Designing a nanobody against a response regulatory domain

The target is a response regulatory domain-containing protein, and the sequence used here may be just one domain of it. The binding site combines helical surface with neighboring loops.

Target sequence: MKHILIVDDDILMGKSLRRLLEHEGYRVSTAASGSEALAVLHETAADLVITDIFMPGQDGIGAIMDICRDFPKMKIIAMSGGGRLKNIDYLELARNVGAHRTFQKPFTNKELLASIQELLR

Starting nanobody (VHH) sequence: EVQLLESGGGLVQPGGSLRLSCAASGRISSRDPMAWFRQAPGKERELVSEIFRDGVAGYADSVKGRFTISRDNSKNTLYLQMNSLKPEDTAVYYCNARVQRGGRMVEYWGQGTLVTVSS

On the target, the site includes S35, I61, G62, M65, D66, R69, Y90, L93 and V97 in helices, and the loop stretches P56 to D59 and K86 to I88. Numbering is sequential along each chain and follows no antibody scheme. Every structure and binding outcome described here is computed, not measured.

Each candidate makes one or two substitutions in the working design, which is the best nanobody so far.

What happens with R53Y in CDR2 and M105Y in CDR3? Binder R53 forms salt bridges with target D59 and D66 and rests against G62 and M65, near the like-charged R69. Binder M105 lies against target G57 and Q58, with a backbone-to-backbone hydrogen bond to G57.

Prediction: The candidate is expected to be a weaker binder and is set aside. It cannot be placed reliably on the target, and neither substitution can be singled out.

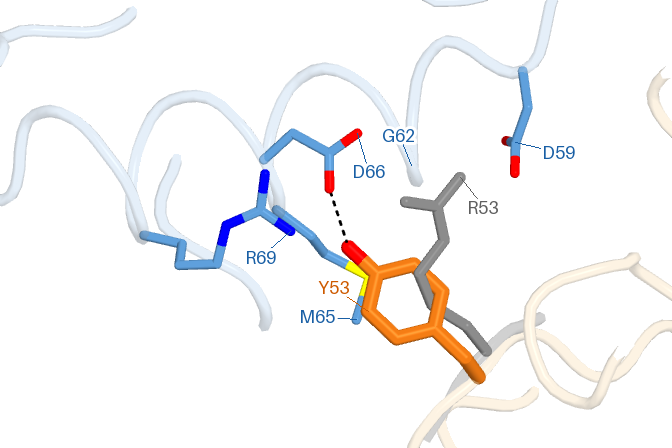
Binder R53Y beside target D59, G62, M65, D66 and R69, with the old side chain gray, the new one orange and target residues blue. Each close-up shows one of several predicted models, with close polar atoms joined by dashes; the description keeps to bonds found in a majority of the models.

What about R53Q with G103N? Binder R53 pairs with the two target aspartates, while G103 in CDR3 hydrogen-bonds through its backbone to target Q58.

Prediction: The predicted effect is positive, and this becomes the working design. Binder Q53 touches target M65 and hydrogen-bonds to D66, and binder N103 keeps the backbone bond. Neutral glutamine may ease repulsion from target R69, but either substitution could be responsible.

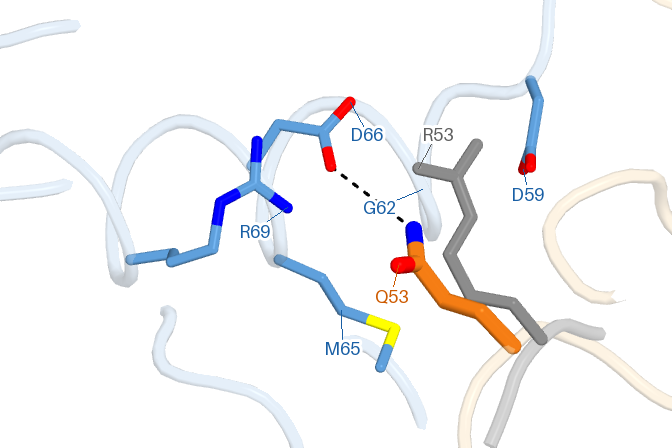
Binder R53Q beside target D59, G62, M65, D66 and R69.

How does R98E in CDR3 fare? Binder R98 hydrogen-bonds to the backbone of target Q58.

Prediction: It is predicted to impair binding severely and is dropped. No dependable binding arrangement emerges. Glutamate cannot donate arginine's hydrogen bond, and its charge may be unwelcome near target D59.

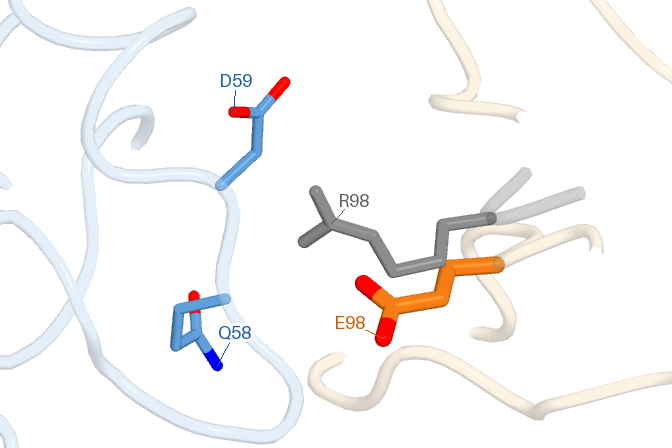
Binder R98E beside target Q58 and D59.

What does R31Q do in CDR1? Binder R31 forms a salt bridge with target D66 while sitting near the positive target R69.

Prediction: A much weaker binder is expected, so R31 stays. Binder Q31 makes no lasting target contact, although binder E107 gains a salt bridge to target R84. Pairing with D66 apparently outweighs any repulsion from R69.

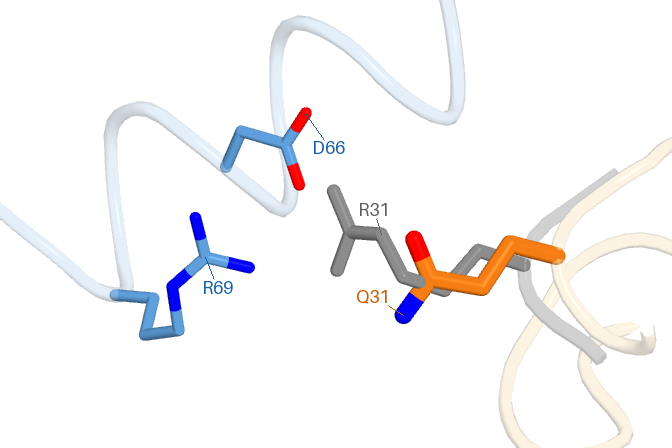
Binder R31Q beside target D66 and R69.

What does M105Y do alone? In the working design, binder M105 lies along target G57, Q58 and D59 and bonds to the G57 backbone.

Prediction: It is predicted to improve binding and joins the working design. Tyrosine keeps those contacts, binder Q100 gains a hydrogen bond to target S35, and binder L47 loses touch with target L85. The broad ring may seat CDR3 better on the target loop. This casts suspicion on R53Y in the first candidate, though the background differed.

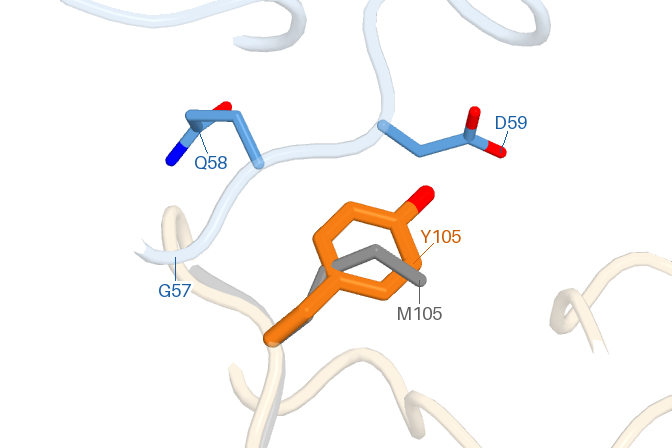
Binder M105Y beside target G57, Q58 and D59.

What follows from R98F with G102Q? Binder R98 bonds to the target Q58 backbone, near the like-charged target K86, and binder G102 only grazes target S35.

Prediction: The predicted effect is strongly negative, and neither is kept. The modelled complex is uncertain. Phenylalanine's inability to donate a hydrogen bond is a plausible cause, though G102Q may contribute.

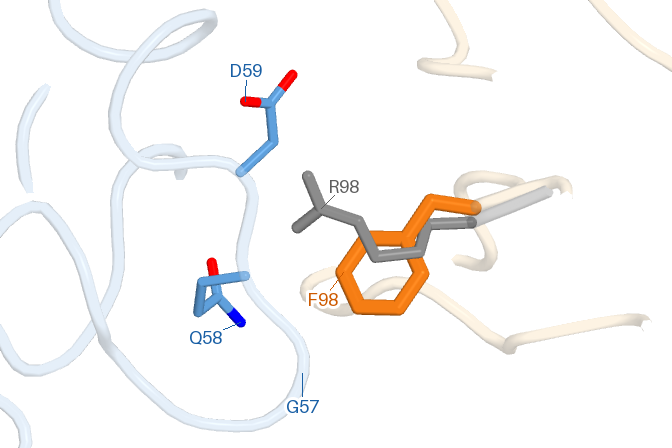
Binder R98F beside target G57, Q58 and D59.

What if N103G restores the original glycine? Binder N103 bonds to target Q58 through its backbone.

Prediction: This candidate is expected to be a far weaker binder, so N103 remains. Glycine keeps the backbone bond, but the bond from binder Q100 to target S35 disappears. Asparagine thus matters in its own right here, perhaps because flexible glycine lets CDR3 lose its shape.

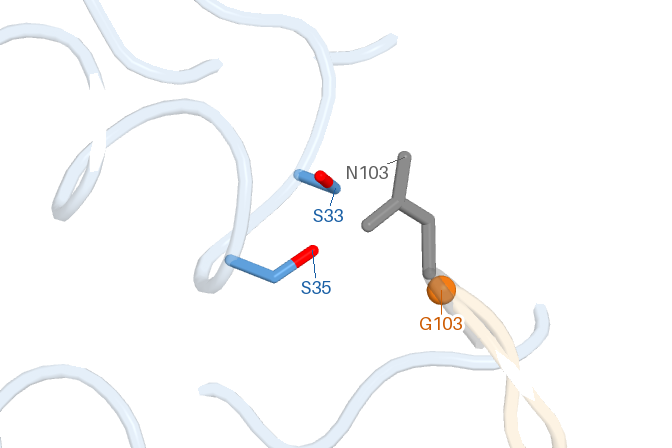
Binder N103G beside target S33 and S35.

How does F52I in CDR2 affect binding? Binder F52 nestles against target D59, I61, Y90 and L93.

Prediction: Binding is predicted to be greatly impaired, and F52 is retained. The candidate has no trustworthy placement. Isoleucine is also hydrophobic, but its smaller, branched shape probably cannot cover the same patch.

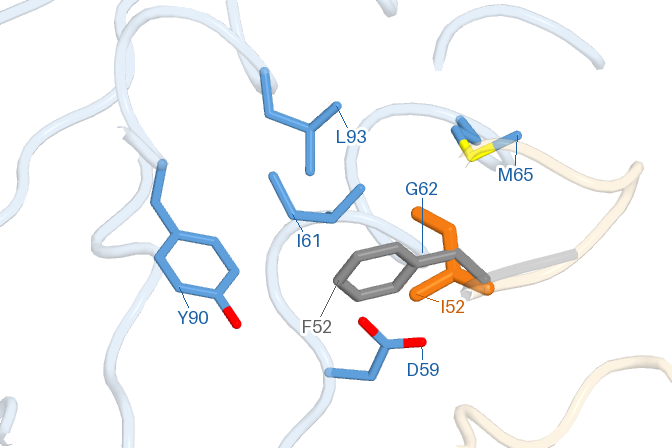
Binder F52I, overlaid on the working design's pose, with target D59, I61, Y90 and L93.

What comes of P33M with Q100A? Binder P33 in CDR1 rests on target D59, and binder Q100 hydrogen-bonds to target S35.

Prediction: A large negative effect is predicted, and both are discarded. How this candidate would sit is unclear. Alanine cannot make the side-chain bond, and replacing proline may loosen CDR1, but the two effects cannot be separated.

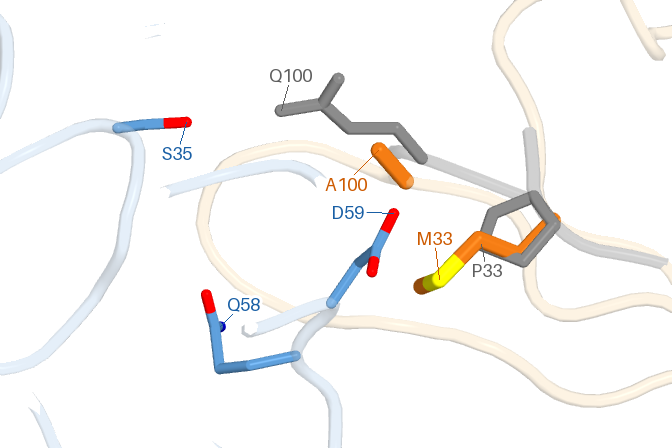
Binder P33M and Q100A, overlaid on the working design's pose, with target S35, Q58 and D59.

How do F52Y and N103H fare together? Binder F52 contacts target D59, I61, Y90 and L93, and the backbone of binder N103 bonds to target Q58.

Prediction: The pair is expected to give a much weaker binder and is not adopted. No convincing complex is found. The added hydroxyl may suit this largely hydrophobic patch poorly, or histidine may disturb CDR3.

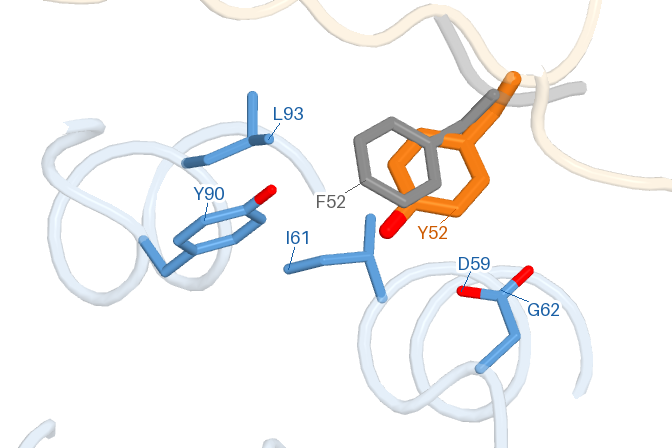
Binder F52Y, overlaid on the working design's pose, with target D59, I61, G62, Y90 and L93.

What about G58L with R98M? Binder G58 in CDR2 lightly brushes target I88 and L93, while binder R98 bonds to the backbone of target Q58.

Prediction: They are predicted to impair binding sharply, and the working design stands. The binding geometry is unresolved. Like the other replacements for R98, methionine lacks both positive charge and a side-chain hydrogen-bond donor, although crowding by leucine could also matter.

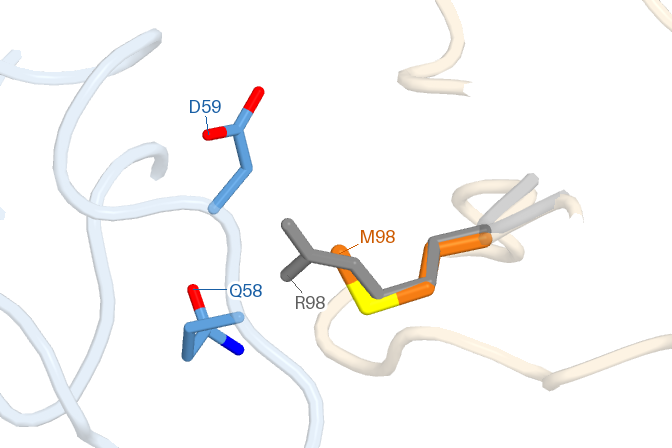
Binder R98M, overlaid on the working design's pose, with target Q58 and D59.

What is the effect of Y105N? Binder Y105 covers target G57, Q58 and D59 and shares a backbone hydrogen bond with G57.

Prediction: The predicted effect is strongly negative, so tyrosine stays. Asparagine touches only target G57, and both the backbone bond and binder Q100's bond to target S35 are lost. A small polar side chain seems unable to hold CDR3 against this loop.

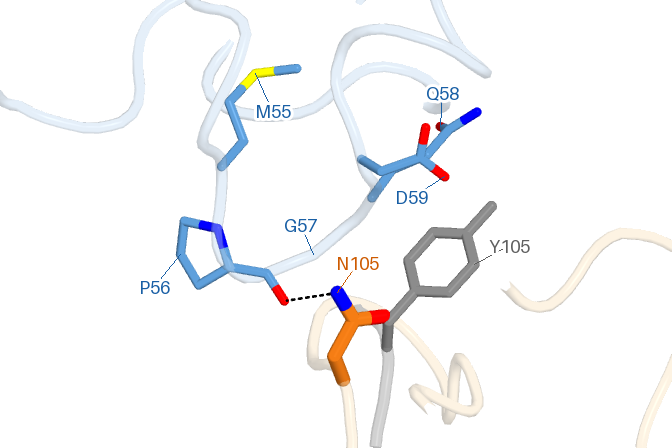
Binder Y105N beside target M55, P56, G57, Q58 and D59.

What happens when CDR1 takes R31S and P33E? Binder R31 pairs with target D66, and binder P33 sits against target D59.

Prediction: A far weaker binder is expected, and neither substitution is carried forward. The nanobody finds no well-defined position. Removing a positive charge and adding a negative one beside two target aspartates could each be costly.

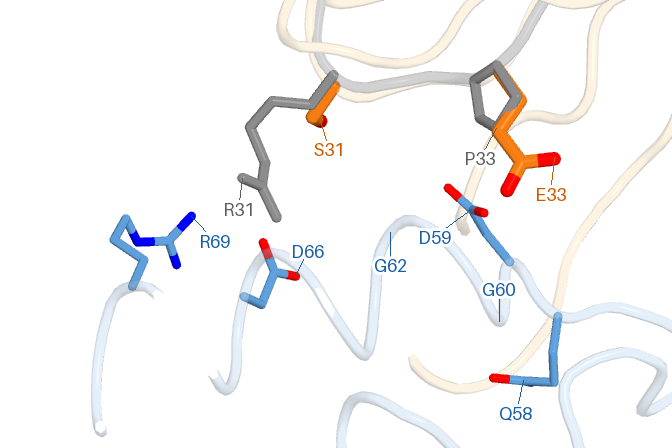
Binder R31S and P33E, overlaid on the working design's pose, with target Q58, D59, D66 and R69.

How does Y105R compare? The tyrosine it replaces lies along target G57 to D59 and bonds to the G57 backbone.

Prediction: It is predicted to impair binding, though less than Y105N, and is not kept. Arginine preserves those contacts. Binder N103 gains a hydrogen bond to target S35 as binder Q100 loses its own, and binder R104 gains one to the target P56 backbone. A long side chain may partly stand in for the ring, and new hydrogen bonds need not mean a better design.

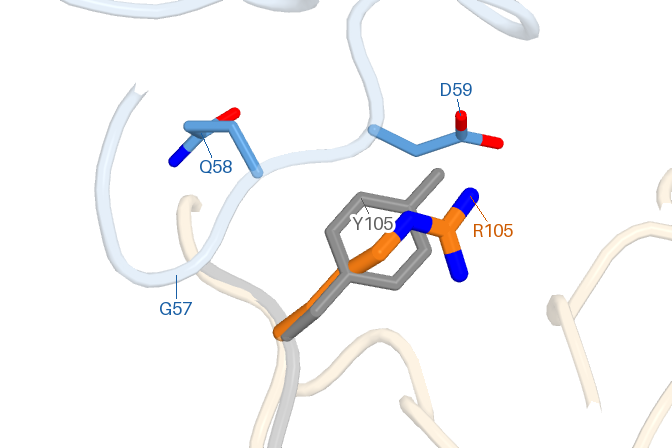
Binder Y105R beside target G57, Q58 and D59.

What do D54L and V56W do in CDR2? Both original binder residues lean on target M65, and V56 also meets target L93 and V97.

Prediction: Their predicted effect is very negative, leaving the working design unchanged. No reliable fit is obtained. Tryptophan may be too bulky here, or aspartate may help shape the CDR2 turn.

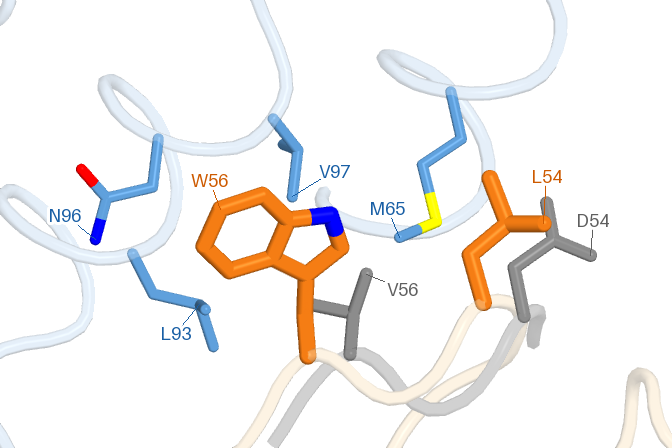
Binder D54L and V56W beside target M65, L93, N96 and V97.

What does Y105E bring? Binder Y105 again starts with its backbone bond to target G57 and its contacts along G57 to D59.

Prediction: The candidate is expected to be a much weaker binder and is dropped. Glutamate touches only target G57, without the backbone bond. Binder Q100 loses its bond to target S35, while binder Q53 gains one to the target G62 backbone. Reduced coverage of the loop is a likely cause, perhaps compounded by repulsion from target D59.

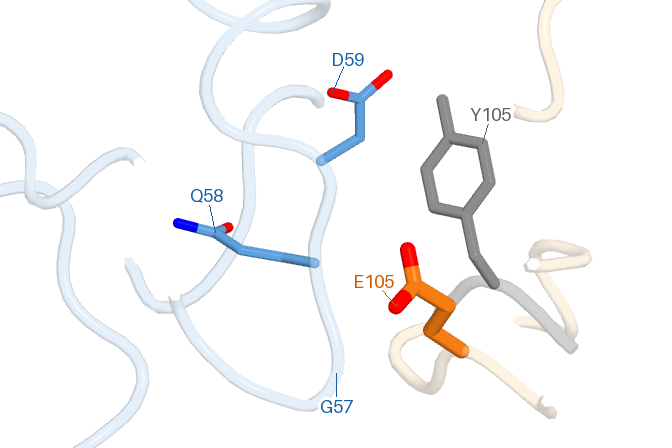
Binder Y105E beside target G57, Q58 and D59.

How do Y59K and R104I fare? Binder Y59 in CDR2 makes only glancing contact with target I88, as binder R104 in CDR3 does with target P56, G57 and Q58.

Prediction: The pair is predicted to impair binding greatly and is set aside. The complex cannot be modelled with confidence, and such light contacts do not explain the loss.

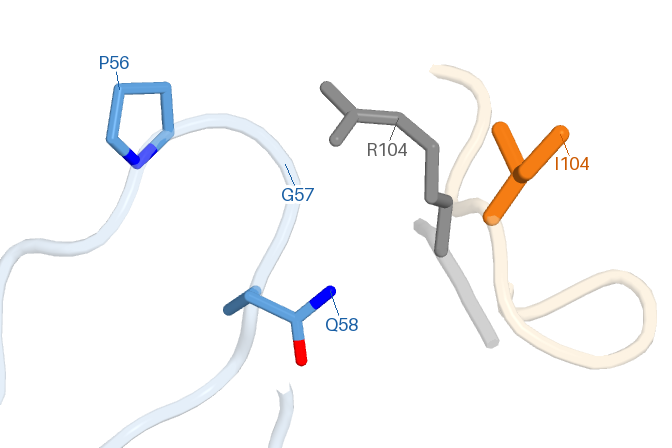
Binder R104I, overlaid on the working design's pose, with target P56, G57 and Q58.

The best design overall carries R53Q, G103N and M105Y. It is expected to be a far stronger binder than the starting nanobody, and its interface is predicted with confidence.

Final sequence: EVQLLESGGGLVQPGGSLRLSCAASGRISSRDPMAWFRQAPGKERELVSEIFQDGVAGYADSVKGRFTISRDNSKNTLYLQMNSLKPEDTAVYYCNARVQRGNRYVEYWGQGTLVTVSS

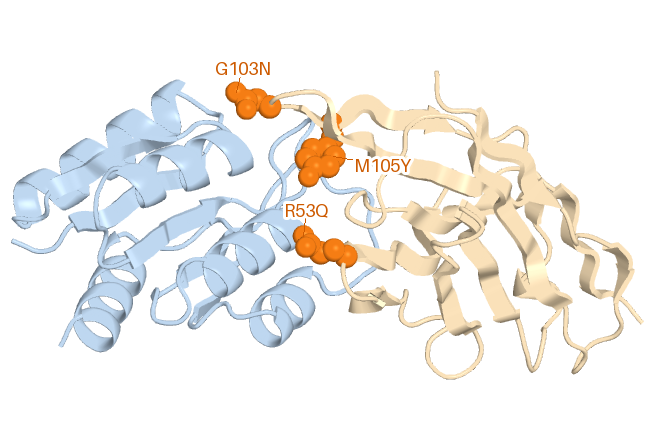
The whole final complex, with the target pale blue, the binder pale orange and the side chains from R53Q, G103N and M105Y as orange spheres.

Against this target, the predictions favor a CDR3 that grips the target loop from G57 to D59. That means arginine at binder position 98 to donate a hydrogen bond, asparagine over glycine at 103, and tyrosine's broad ring at 105, with binder Q100 reaching target S35. On the helices, they favor phenylalanine at binder position 52 against target I61, Y90 and L93, and arginine at binder position 31 to pair with target D66. Neutral, polar binder Q53 fits beside target D66 and R69, though it is never tested alone. Binder P33, D54 and V56 add packing, while binder E46, L47 and E50 hydrogen-bond to target N87 or Y90.

The predictions argue against removing the arginines at binder positions 31 and 98, trading the ring at 52 for isoleucine, or putting small polar or charged residues at 105. Tyrosine at 52 or 53, extra bulk at 54 and 56, and replacements for P33 also look unfavorable, but that evidence comes only from paired substitutions.